The starting design was an 81-residue minibinder that lay with two helices against purine nucleoside phosphorylase from Idiomarina.

Target sequence: MTLKRILTPDWVLPPGISAAVTTRTVGNLAAHVGDDPAAVILRREQLRRELNLPFHVRWLQQQHTTKVSHVGALSEPCDAVWSDQPSVCAVLTADCLPILMCTRDGDRIAAVHAGWRGLVEGIIKNTVTAMKVKADQLSVWIGPAISQPMFQVGSEVRTAFIRRNINADIYFIPDGEGKWLADLSGLATQQLNNLGISDVTLSNRCTYRESDAWYSWRRAQEPARMASLIWRS

Starting design: MTAEEELERARQAHERATAALAVSLSWMRDAGEYFREYAASPEGADPEEVREVFGDYGRDYANILERWRDVTRDYLRKASQ

The two are predicted to dock like this:
Amino acid sequence: MTLKRILTPDWVLPPGISAAVTTRTVGNLAAHVGDDPAAVILRREQLRRELNLPFHVRWLQQQHTTKVSHVGALSEPCDAVWSDQPSVCAVLTADCLPILMCTRDGDRIAAVHAGWRGLVEGIIKNTVTAMKVKADQLSVWIGPAISQPMFQVGSEVRTAFIRRNINADIYFIPDGEGKWLADLSGLATQQLNNLGISDVTLSNRCTYRESDAWYSWRRAQEPARMASLIWRS
Amino acid sequence: MTAEEELERARQAHERATAALAVSLSWMRDAGEYFREYAASPEGADPEEVREVFGDYGRDYANILERWRDVTRDYLRKASQ
């Protein structure tokens, strides 16, 4: 039995917009995690050809920031990219949230990398703001990430979210001795809803538990990353 | 690992790095063509955008060139034994 290399999000997209998620079968796509740089370059080019991307991917230098760049003028480091032109937006993850965004008319797209730090400090709000669109015109997909049962955090993480929004507390479950299980996708959905975005689709895939499909830092301290991509032809 | 197996691994590493170098150069060529088109606009190319794009591809190119040199030296040394 052969695992798929590429999964198509179960997400309704307008004409001219496509999305894809790589599995571990593609191999590591991150350039700065100690992998052989020749292998990374060849995997990235094979991916471009396999997806028939009309444009080269400008891979982000992600550092858990809240910085958002336009695809034509990356300002690194940044953890999100948006576009209003034919282009590819992509992020690399292994447990953190990959979030893809599209306007309903397909005019603008974005890709967001959100771990708990970027999430609490406003990467989603910053991305929506940068896109300069009405929130009710956005459709959002949240890709494979670490699920709540597997994501233990300290009380400082919970405190940071609750200080910003007391209603975030429902996404934390006690896990003994000052520890909590955090629902990253739930927290992200809450932030999207608070911005007026109700069109949110969850992949409901766990990078930790589905070890056949995804890399996971928390499970095995794997430095490898898979990609989530959205592009406009 | 036998000497023959070490030589074959070294040959494969050299060939892989050579292919990756060619890919990296094609990406830099494509970036150059993009900025040539942009420079034809009334505003010209944004110097910050040029620096950022070539910075990204230049770093990848430098890394792969360094890798290529190392694996090629190793392969040639083993092939001469």
């Amino acid at each position: 039995m052969t695992l798929k290399r590429i999964l198509t999000p179960d997400w309704v997209l307008p004409p001219g917009i496509s999305a894809a998620v790589t599995t571990r079968t593609v191999g590591n796509l991150a350039a700065h995690v100690g992998d052989d740089p020749a292998a990374v370059i060849l995997r990235r080019e094979q991916l471009r050809r396999e997806l028939n991307l009309p444009f080269h991917v400008r891979w982000l230098q992600q550092q858990h920031t809240t910085k958002v760049s336009h695809v034509g003028a990356l300002s690194e480091p940044c953890d999100a990219v948006w576009s209003d032109q034919p282009s590819v937006c992509a992020v690399l993850t292994a447990d953190c949230l990959p979030i893809l965004m599209c306007t309903r008319d397909g005019d603008r797209i974005a890709a967001v990398h959100a771990g708990w730090r970027g999430l609490v400090e406003g990467i989603i709000k910053n991305t929506v703001t940068a896109m300069k669109v009405k929130a009710d015109q956005l459709s959002v997909w949240i890709g494979p990430a670490i699920s709540q049962p597997m994501f233990q955090v300290g009380s400082e993480v919970r405190t940071a979210f609750i200080r910003r929004n007391i209603n975030a507390d429902i996404y934390f479950i006690p896990d003994g001795e000052g520890k909590w299980l955090a629902d990253l996708s739930g927290l992200a959905t809450q932030q999207l809803n608070n911005l007026g975005i109700s069109d949110v689709t969850l992949s409901n895939r766990c990078t930790y538990r589905e070890s056949d499909a995804w890399y996971s830092w928390r499970r095995a301290q794997e430095p490898a990353r898979m990609a989530s991509l959205i592009w406009r032809s | 690992m036998t000497a023959e197996e070490e030589l074959e691994r070294a040959r494969q590493a050299h060939e892989r790095a050579t292919a990756a170098l060619a890919v990296s150069l094609s990406w830099m060529r494509d970036a150059g063509e993009y900025f040539r088109e942009y420079a034809a606009s009334p505003e010209g190319a944004d110097p910050e955008e040029v620096r950022e794009v070539f910075g990204d591809y230049g770093r990848d190119y430098a890394n792969i060139l360094e890798r290529w040199r190392d694996v090629t030296r190793d392969y040639l040394r083993k092939a001469s034994q």

The binder's first helix ran along a target helix, setting Ala19, Ala20, Val23 and Trp27 against a patch formed by target Ala38, Ile41, Leu42 and Glu45. Its second helix stretched from the target loops bearing Arg58, Gly72 and Leu74 to target Asp36 and Pro37. All structures and binding effects described here were predicted by computation, and none is an experimental finding. Each variant was built on, and compared with, the best design so far, called the template. Changes always refer to binder residues.

The first variant combined p.Trp27Leu in the first helix with p.Tyr57Trp in the second. Trp27 had rested against target Ile41, Glu45 and His56, with a hydrogen bond to Glu45, while Tyr57 only grazed His56. The pair came out behind in the prediction, and the binder could not be placed reliably. Leucine lacks tryptophan's broad ring and hydrogen-bond donor, a plausible cost, although the extra bulk at position 57 may also have mattered.

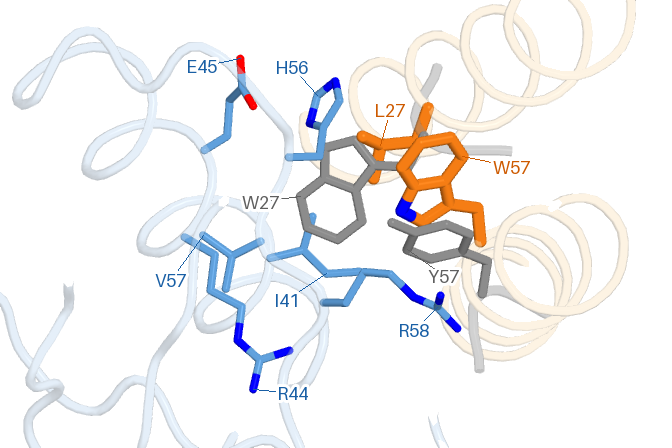
The changes p.Trp27Leu and p.Tyr57Trp near target Ile41, Glu45 and His56, with old side chains gray, new ones orange and target residues blue. These views use one predicted model apiece and draw its polar contacts as dashes; a bond that most other predictions lack is treated as absent in the text.

In the second helix, p.Asp60Leu replaced an aspartate that lightly brushed target Ile41. The calculation strongly disfavored it and gave no dependable binding arrangement. Leucine beside isoleucine would ordinarily be a reasonable hydrophobic pairing, and the faint original contact did not explain the loss.

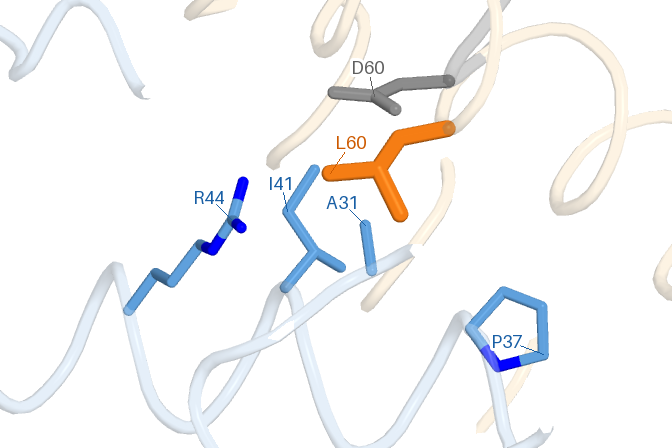
The site of p.Asp60Leu, with target Pro37, Ile41 and Arg44.

Farther along that helix, p.Arg67His exchanged an arginine that formed a salt bridge with target Asp36 and leaned on Pro37. The modelled interaction got much stronger, and this variant became the template. His67 hydrogen-bonded to target Asp36 and stayed against Pro37. A compact ring may have served both neighbors while giving up less freedom of movement than a long, flexible arginine.

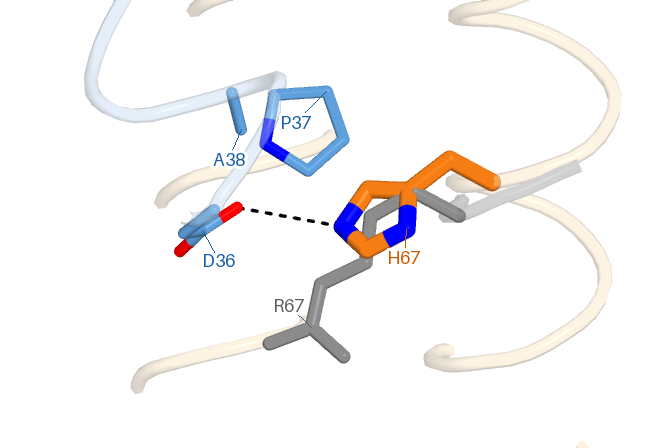
The change p.Arg67His beside target Asp36, Pro37 and Ala38.

With p.Tyr57Thr, the tyrosine at the edge of target His56 gave way to a small polar residue. This was predicted to be very damaging, and no trustworthy complex emerged. Threonine branches close to the backbone and suits helices poorly, so it may have unsettled the second helix as well as falling short of the target.

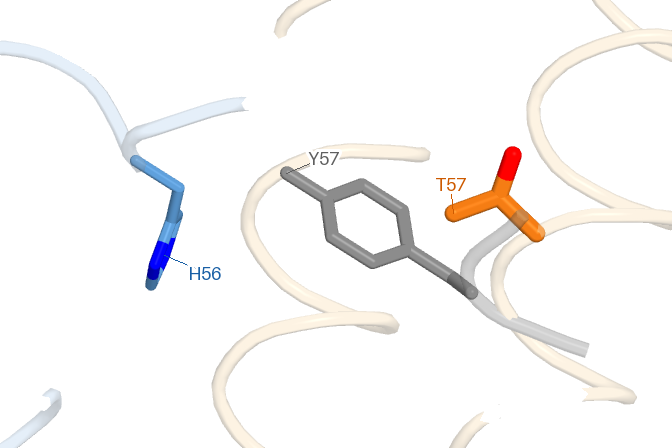
The change p.Tyr57Thr near target His56, overlaid on the template's pose.

In the first helix, p.Ala19Phe enlarged an alanine that touched target Leu42. The variant fell far behind in the prediction. Phe19 still met Leu42, but elsewhere binder Glu52 lost its hydrogen bond to the backbone of target Leu74, while new contacts included a hydrogen bond from binder Tyr34 to target Gln85. Accommodating the ring may have disturbed the fit at a distance.

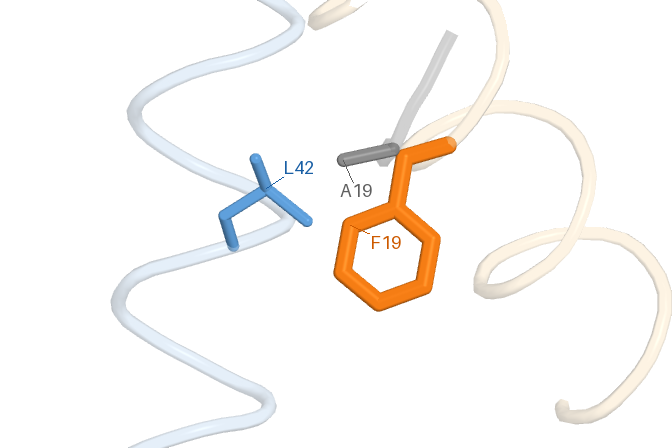
The change p.Ala19Phe against target Leu42.

Another variant paired p.Ala19Phe with p.Ile64Val, shortening a second-helix residue that lay on target Ala38 and Ile41. It was heavily disfavored by the calculation. Phe19 remained on target Leu42 and Val64 met Pro37 and Ile41, but the binder shifted, and its Glu49, Glu52 and Val53 lost their loop contacts as others formed. Since phenylalanine alone had been costly, valine's share was unclear.

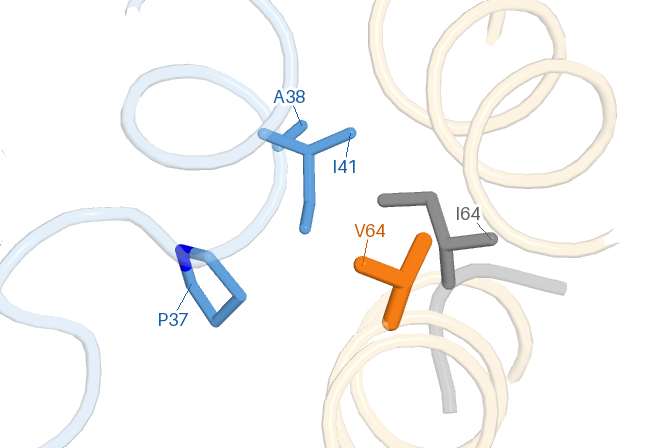
The change p.Ile64Val among target Pro37, Ala38 and Ile41.

Two leucines entered the second helix through p.Tyr57Leu and p.His67Leu. Tyr57 had skimmed target His56, and His67 had engaged target Asp36 and Pro37. The modelled interaction became much weaker, with no reliable placement of the binder. A leucine side chain cannot hydrogen-bond to aspartate, which made position 67 a likely cause, though this variant did not separate the changes.

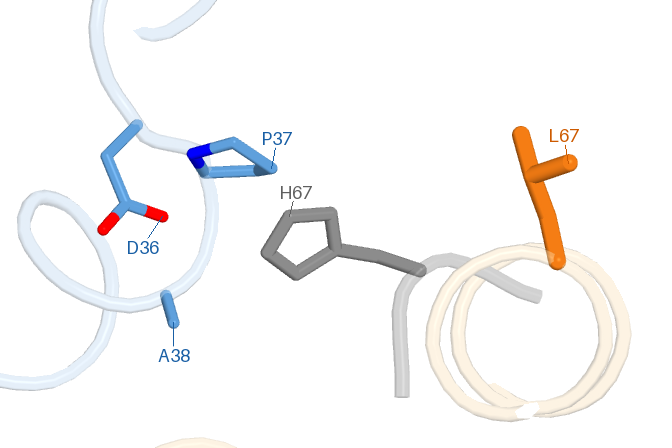
The change p.His67Leu near target Asp36 and Pro37, laid onto the template's pose.

The changes p.Ala17Leu and p.Ala20Pro altered neighboring turns of the first helix. Ala17 had scarcely reached target Ala38, whereas Ala20 nestled among Ala38, Ile41 and Leu42. Together they were predicted to be severely damaging, and the binding position became uncertain. Proline lacks the backbone hydrogen that a helix needs for its internal bonding, so it probably distorted a closely fitted stretch.

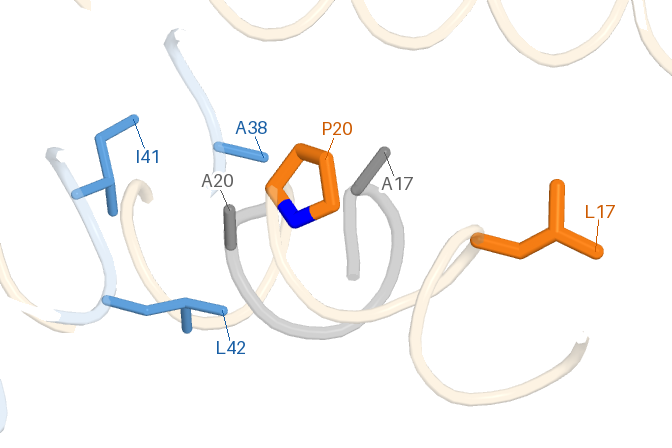
The changes p.Ala20Pro and p.Ala17Leu in the template's pose, with target Ala38, Ile41 and Leu42.

On its own, p.Trp27Gln removed the ring that, in this template, covered target Ile41, Arg44, Glu45 and His56 and hydrogen-bonded to Glu45 and His56. The modelled interaction got weaker. Gln27 made only glancing contact with target Glu45, and binder Glu49, Glu52 and Val53 lost their hold on the target loops. Glutamine can form hydrogen bonds too, which suggested that tryptophan's broad surface helped seat the binder.

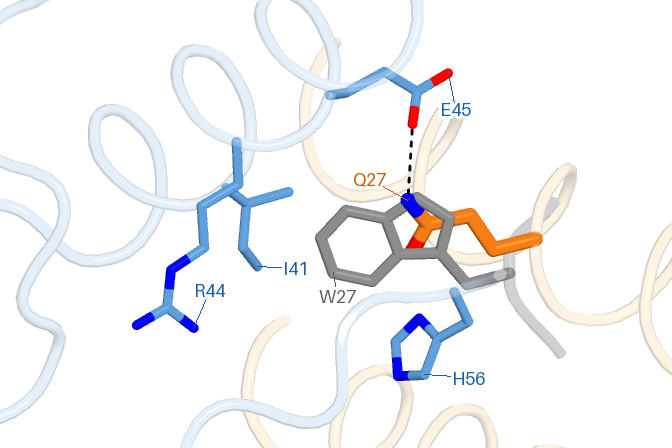
The change p.Trp27Gln facing target Ile41, Arg44, Glu45 and His56.

Next came p.Glu52Ser with p.Tyr57Leu, both in the second helix. Glu52 had touched target Ala73 and hydrogen-bonded to the Leu74 backbone, while Tyr57 sat at the fringe of target His56. This variant came out ahead in the prediction, and both changes joined the template. Ser52 hydrogen-bonded to target Arg58 through its backbone and side chain, and Leu57 settled against target His56, which lost its contacts with binder Asp30. Either change could have supplied the gain. Leucine's acceptability here also pointed to p.His67Leu as the trouble in the earlier leucine pair.

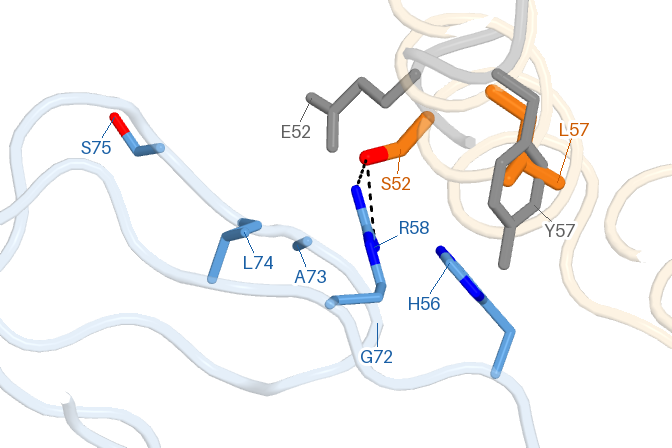
The changes p.Glu52Ser and p.Tyr57Leu with target His56, Arg58, Ala73 and Leu74.

The pairing of p.Ala20Ile and p.Glu49His involved both helices. Ala20 had sat close against the target helix, and Glu49 had contacted target Gly72 and hydrogen-bonded to Gln85. The calculation disfavored the pair by a wide margin and found no convincing pose. Isoleucine may have been too large for alanine's space, and histidine may have failed to replace glutamate's hydrogen bond.

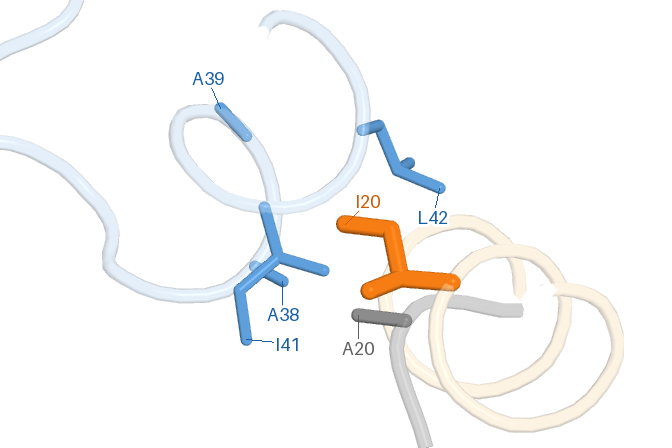
The change p.Ala20Ile superimposed on the template's pose, near target Ala38, Ile41 and Leu42.

Charged residues were exchanged in p.Arg16Asp and p.Asp56Glu. Arg16, in the first helix, had formed a salt bridge with target Asp36; Asp56, in the second, had paired with target Arg58 while lying near the negative Glu76. The combination was predicted to be tolerated, leaving things about level, and was not carried forward. Asp16 touched target Leu42 but faced a like charge in Asp36, whereas Glu56 kept the bridge to target Arg58 and escaped Glu76. A penalty and a benefit may have cancelled, or both may have been small.

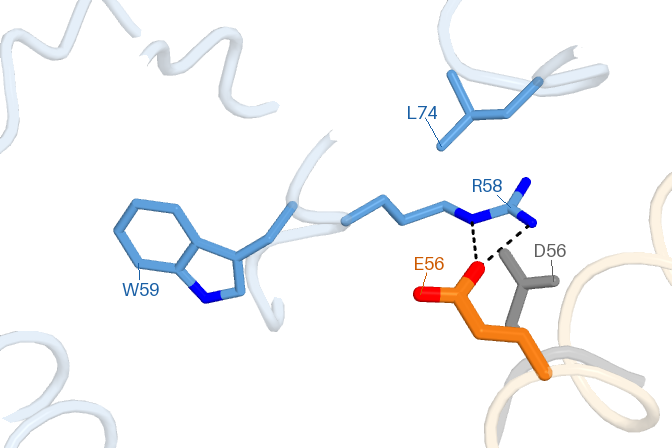
The change p.Asp56Glu alongside target Arg58, Trp59 and Leu74.

In the variant carrying p.Asp56Pro and p.Ile64Phe, the replaced residues were the aspartate paired with target Arg58 and the isoleucine resting on target Ala38 and Ile41. The modelled interaction weakened sharply, and the complex could not be defined with confidence. Proline removed a charge and probably bent the second helix, while phenylalanine may have crowded the target surface.

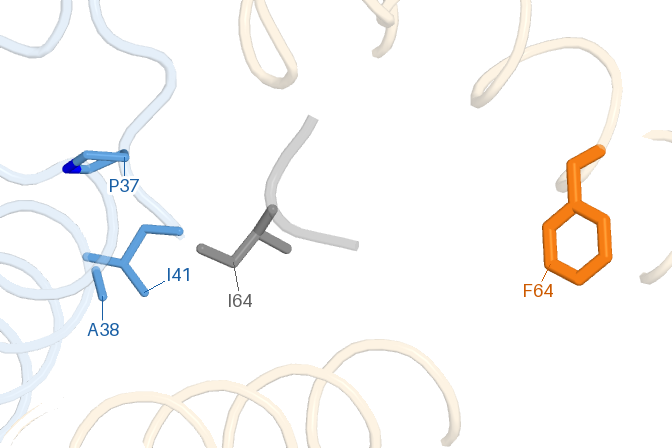
The change p.Ile64Phe placed in the template's pose beside target Pro37, Ala38 and Ile41.

The changes p.Arg16Gln and p.Leu57Asp neutralized the partner of target Asp36 and put a charge where leucine had met target His56. They came out far behind in the prediction, without a dependable pose. Because even a charge reversal at position 16 had been tolerated in another pairing, suspicion fell mainly on Asp57, which offered little nonpolar surface and would be costly to bury.

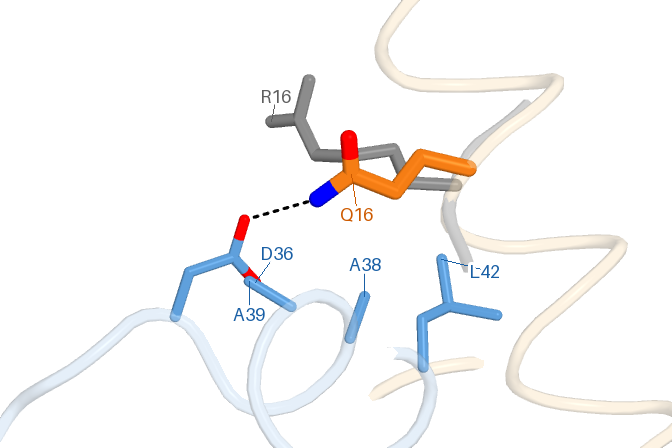
The change p.Arg16Gln near target Asp36, Ala38 and Leu42.

Adjacent second-helix residues grew larger with p.Ser52Lys and p.Val53Tyr. Ser52 had hydrogen-bonded to target Arg58, and Val53 had pressed against the same arginine. The predicted damage was large. The binder moved, its Lys52 only brushed target Arg58 and Leu74, and its Glu49 lost the bond to target Gln85, although Tyr53 still contacted Arg58. A positive charge beside arginine, the added bulk, or both could have displaced it.

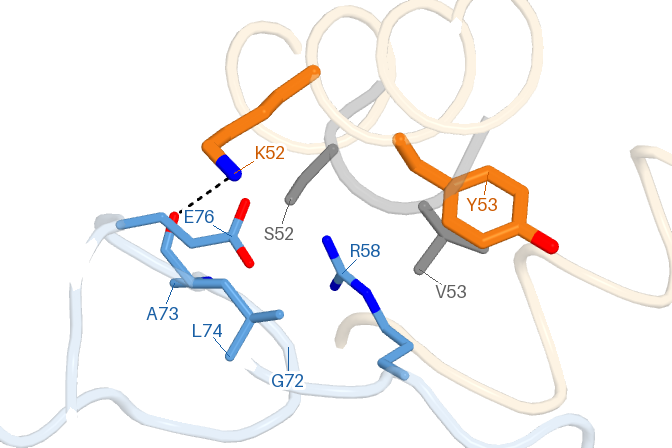
The changes p.Ser52Lys and p.Val53Tyr with target Arg58, Leu74 and Glu76.

Another combination joined p.Val23Thr to p.Asp56Glu. Val23, in the first helix, had lain against target Ile41 and Glu45, and Asp56 had bridged to target Arg58. The calculation strongly disfavored this variant. The binder changed position, and neither new residue kept a consistent target contact. Glu56 had been tolerated alongside Asp16, so the likelier cause was threonine, which put a hydroxyl where valine had offered a methyl group to the target.

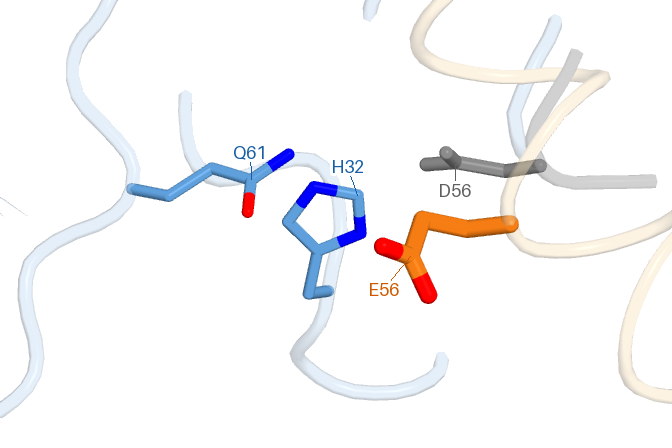
The change p.Asp56Glu near target His32 and Gln61, with the old binder laid onto the new pose.

The changes p.Ser24Ile and p.Tyr38Arg replaced first-helix residues that had no persistent contact with the target. The pair was predicted to be advantageous, and both were kept. Ile24 reached target Ile41, while binder Arg38 remained unengaged. Nearby, binder Ile64 traded target Ala38 for Pro37, and binder Ala20 lost touch with target Leu42. Extra hydrophobic cover for Ile41 was the simplest explanation, although an indirect contribution from Arg38 could not be excluded.

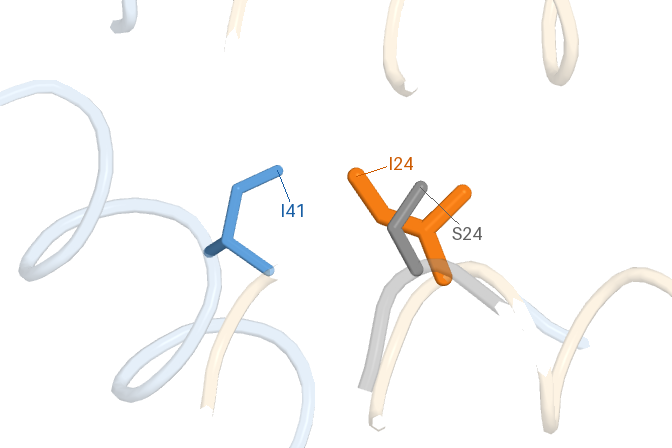
The change p.Ser24Ile next to target Ile41.

That variant was the best overall and stood far ahead of the starting design in the prediction, with a confidently modelled interface. It carried p.Ser24Ile, p.Tyr38Arg, p.Glu52Ser, p.Tyr57Leu and p.Arg67His.

Final design: MTAEEELERARQAHERATAALAVILSWMRDAGEYFRERAASPEGADPEEVRSVFGDLGRDYANILEHWRDVTRDYLRKASQ

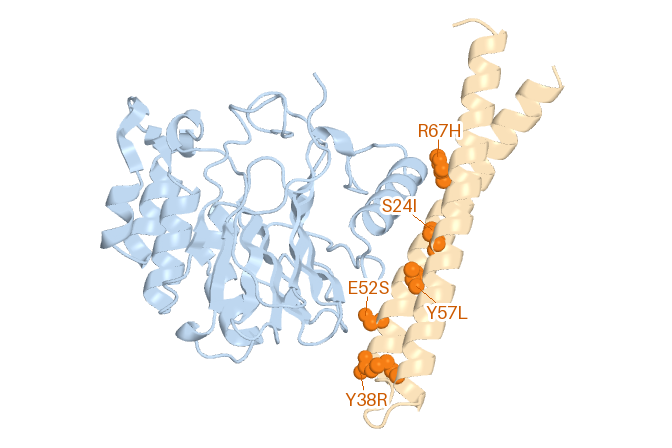
The whole final complex, with the target pale blue, the binder pale orange and side chains that differ from the start as orange spheres.

Against this target, the predictions favored a closely fitted nonpolar surface around target Ile41 and Leu42. On the binder, that meant small residues at 19 and 20, aliphatic side chains at 23, 24 and 64, and tryptophan at 27, which also hydrogen-bonded to target Glu45. Binder Leu57 extended the surface to target His56, and binder Ala31, Tyr34 and Val53 covered target Phe55.

Around this core, the calculation preferred matched polar partners: histidine at binder position 67 for target Asp36, the only gain traced to a single change, and serine at 52 with an acidic residue at 56 for target Arg58. Binder Glu49, Arg59 and Arg16 paired with target Gln85, Glu76 and Asp36, respectively, though Arg16 appeared replaceable.

The single changes to avoid, by these predictions, were phenylalanine at binder position 19, glutamine at 27, threonine at 57 and leucine at 60. Paired changes argued more tentatively against proline within either helix, extra bulk at 20, 52, 53 or 64, small polar or charged groups at 23 or 57, and a side chain unable to hydrogen-bond at 67.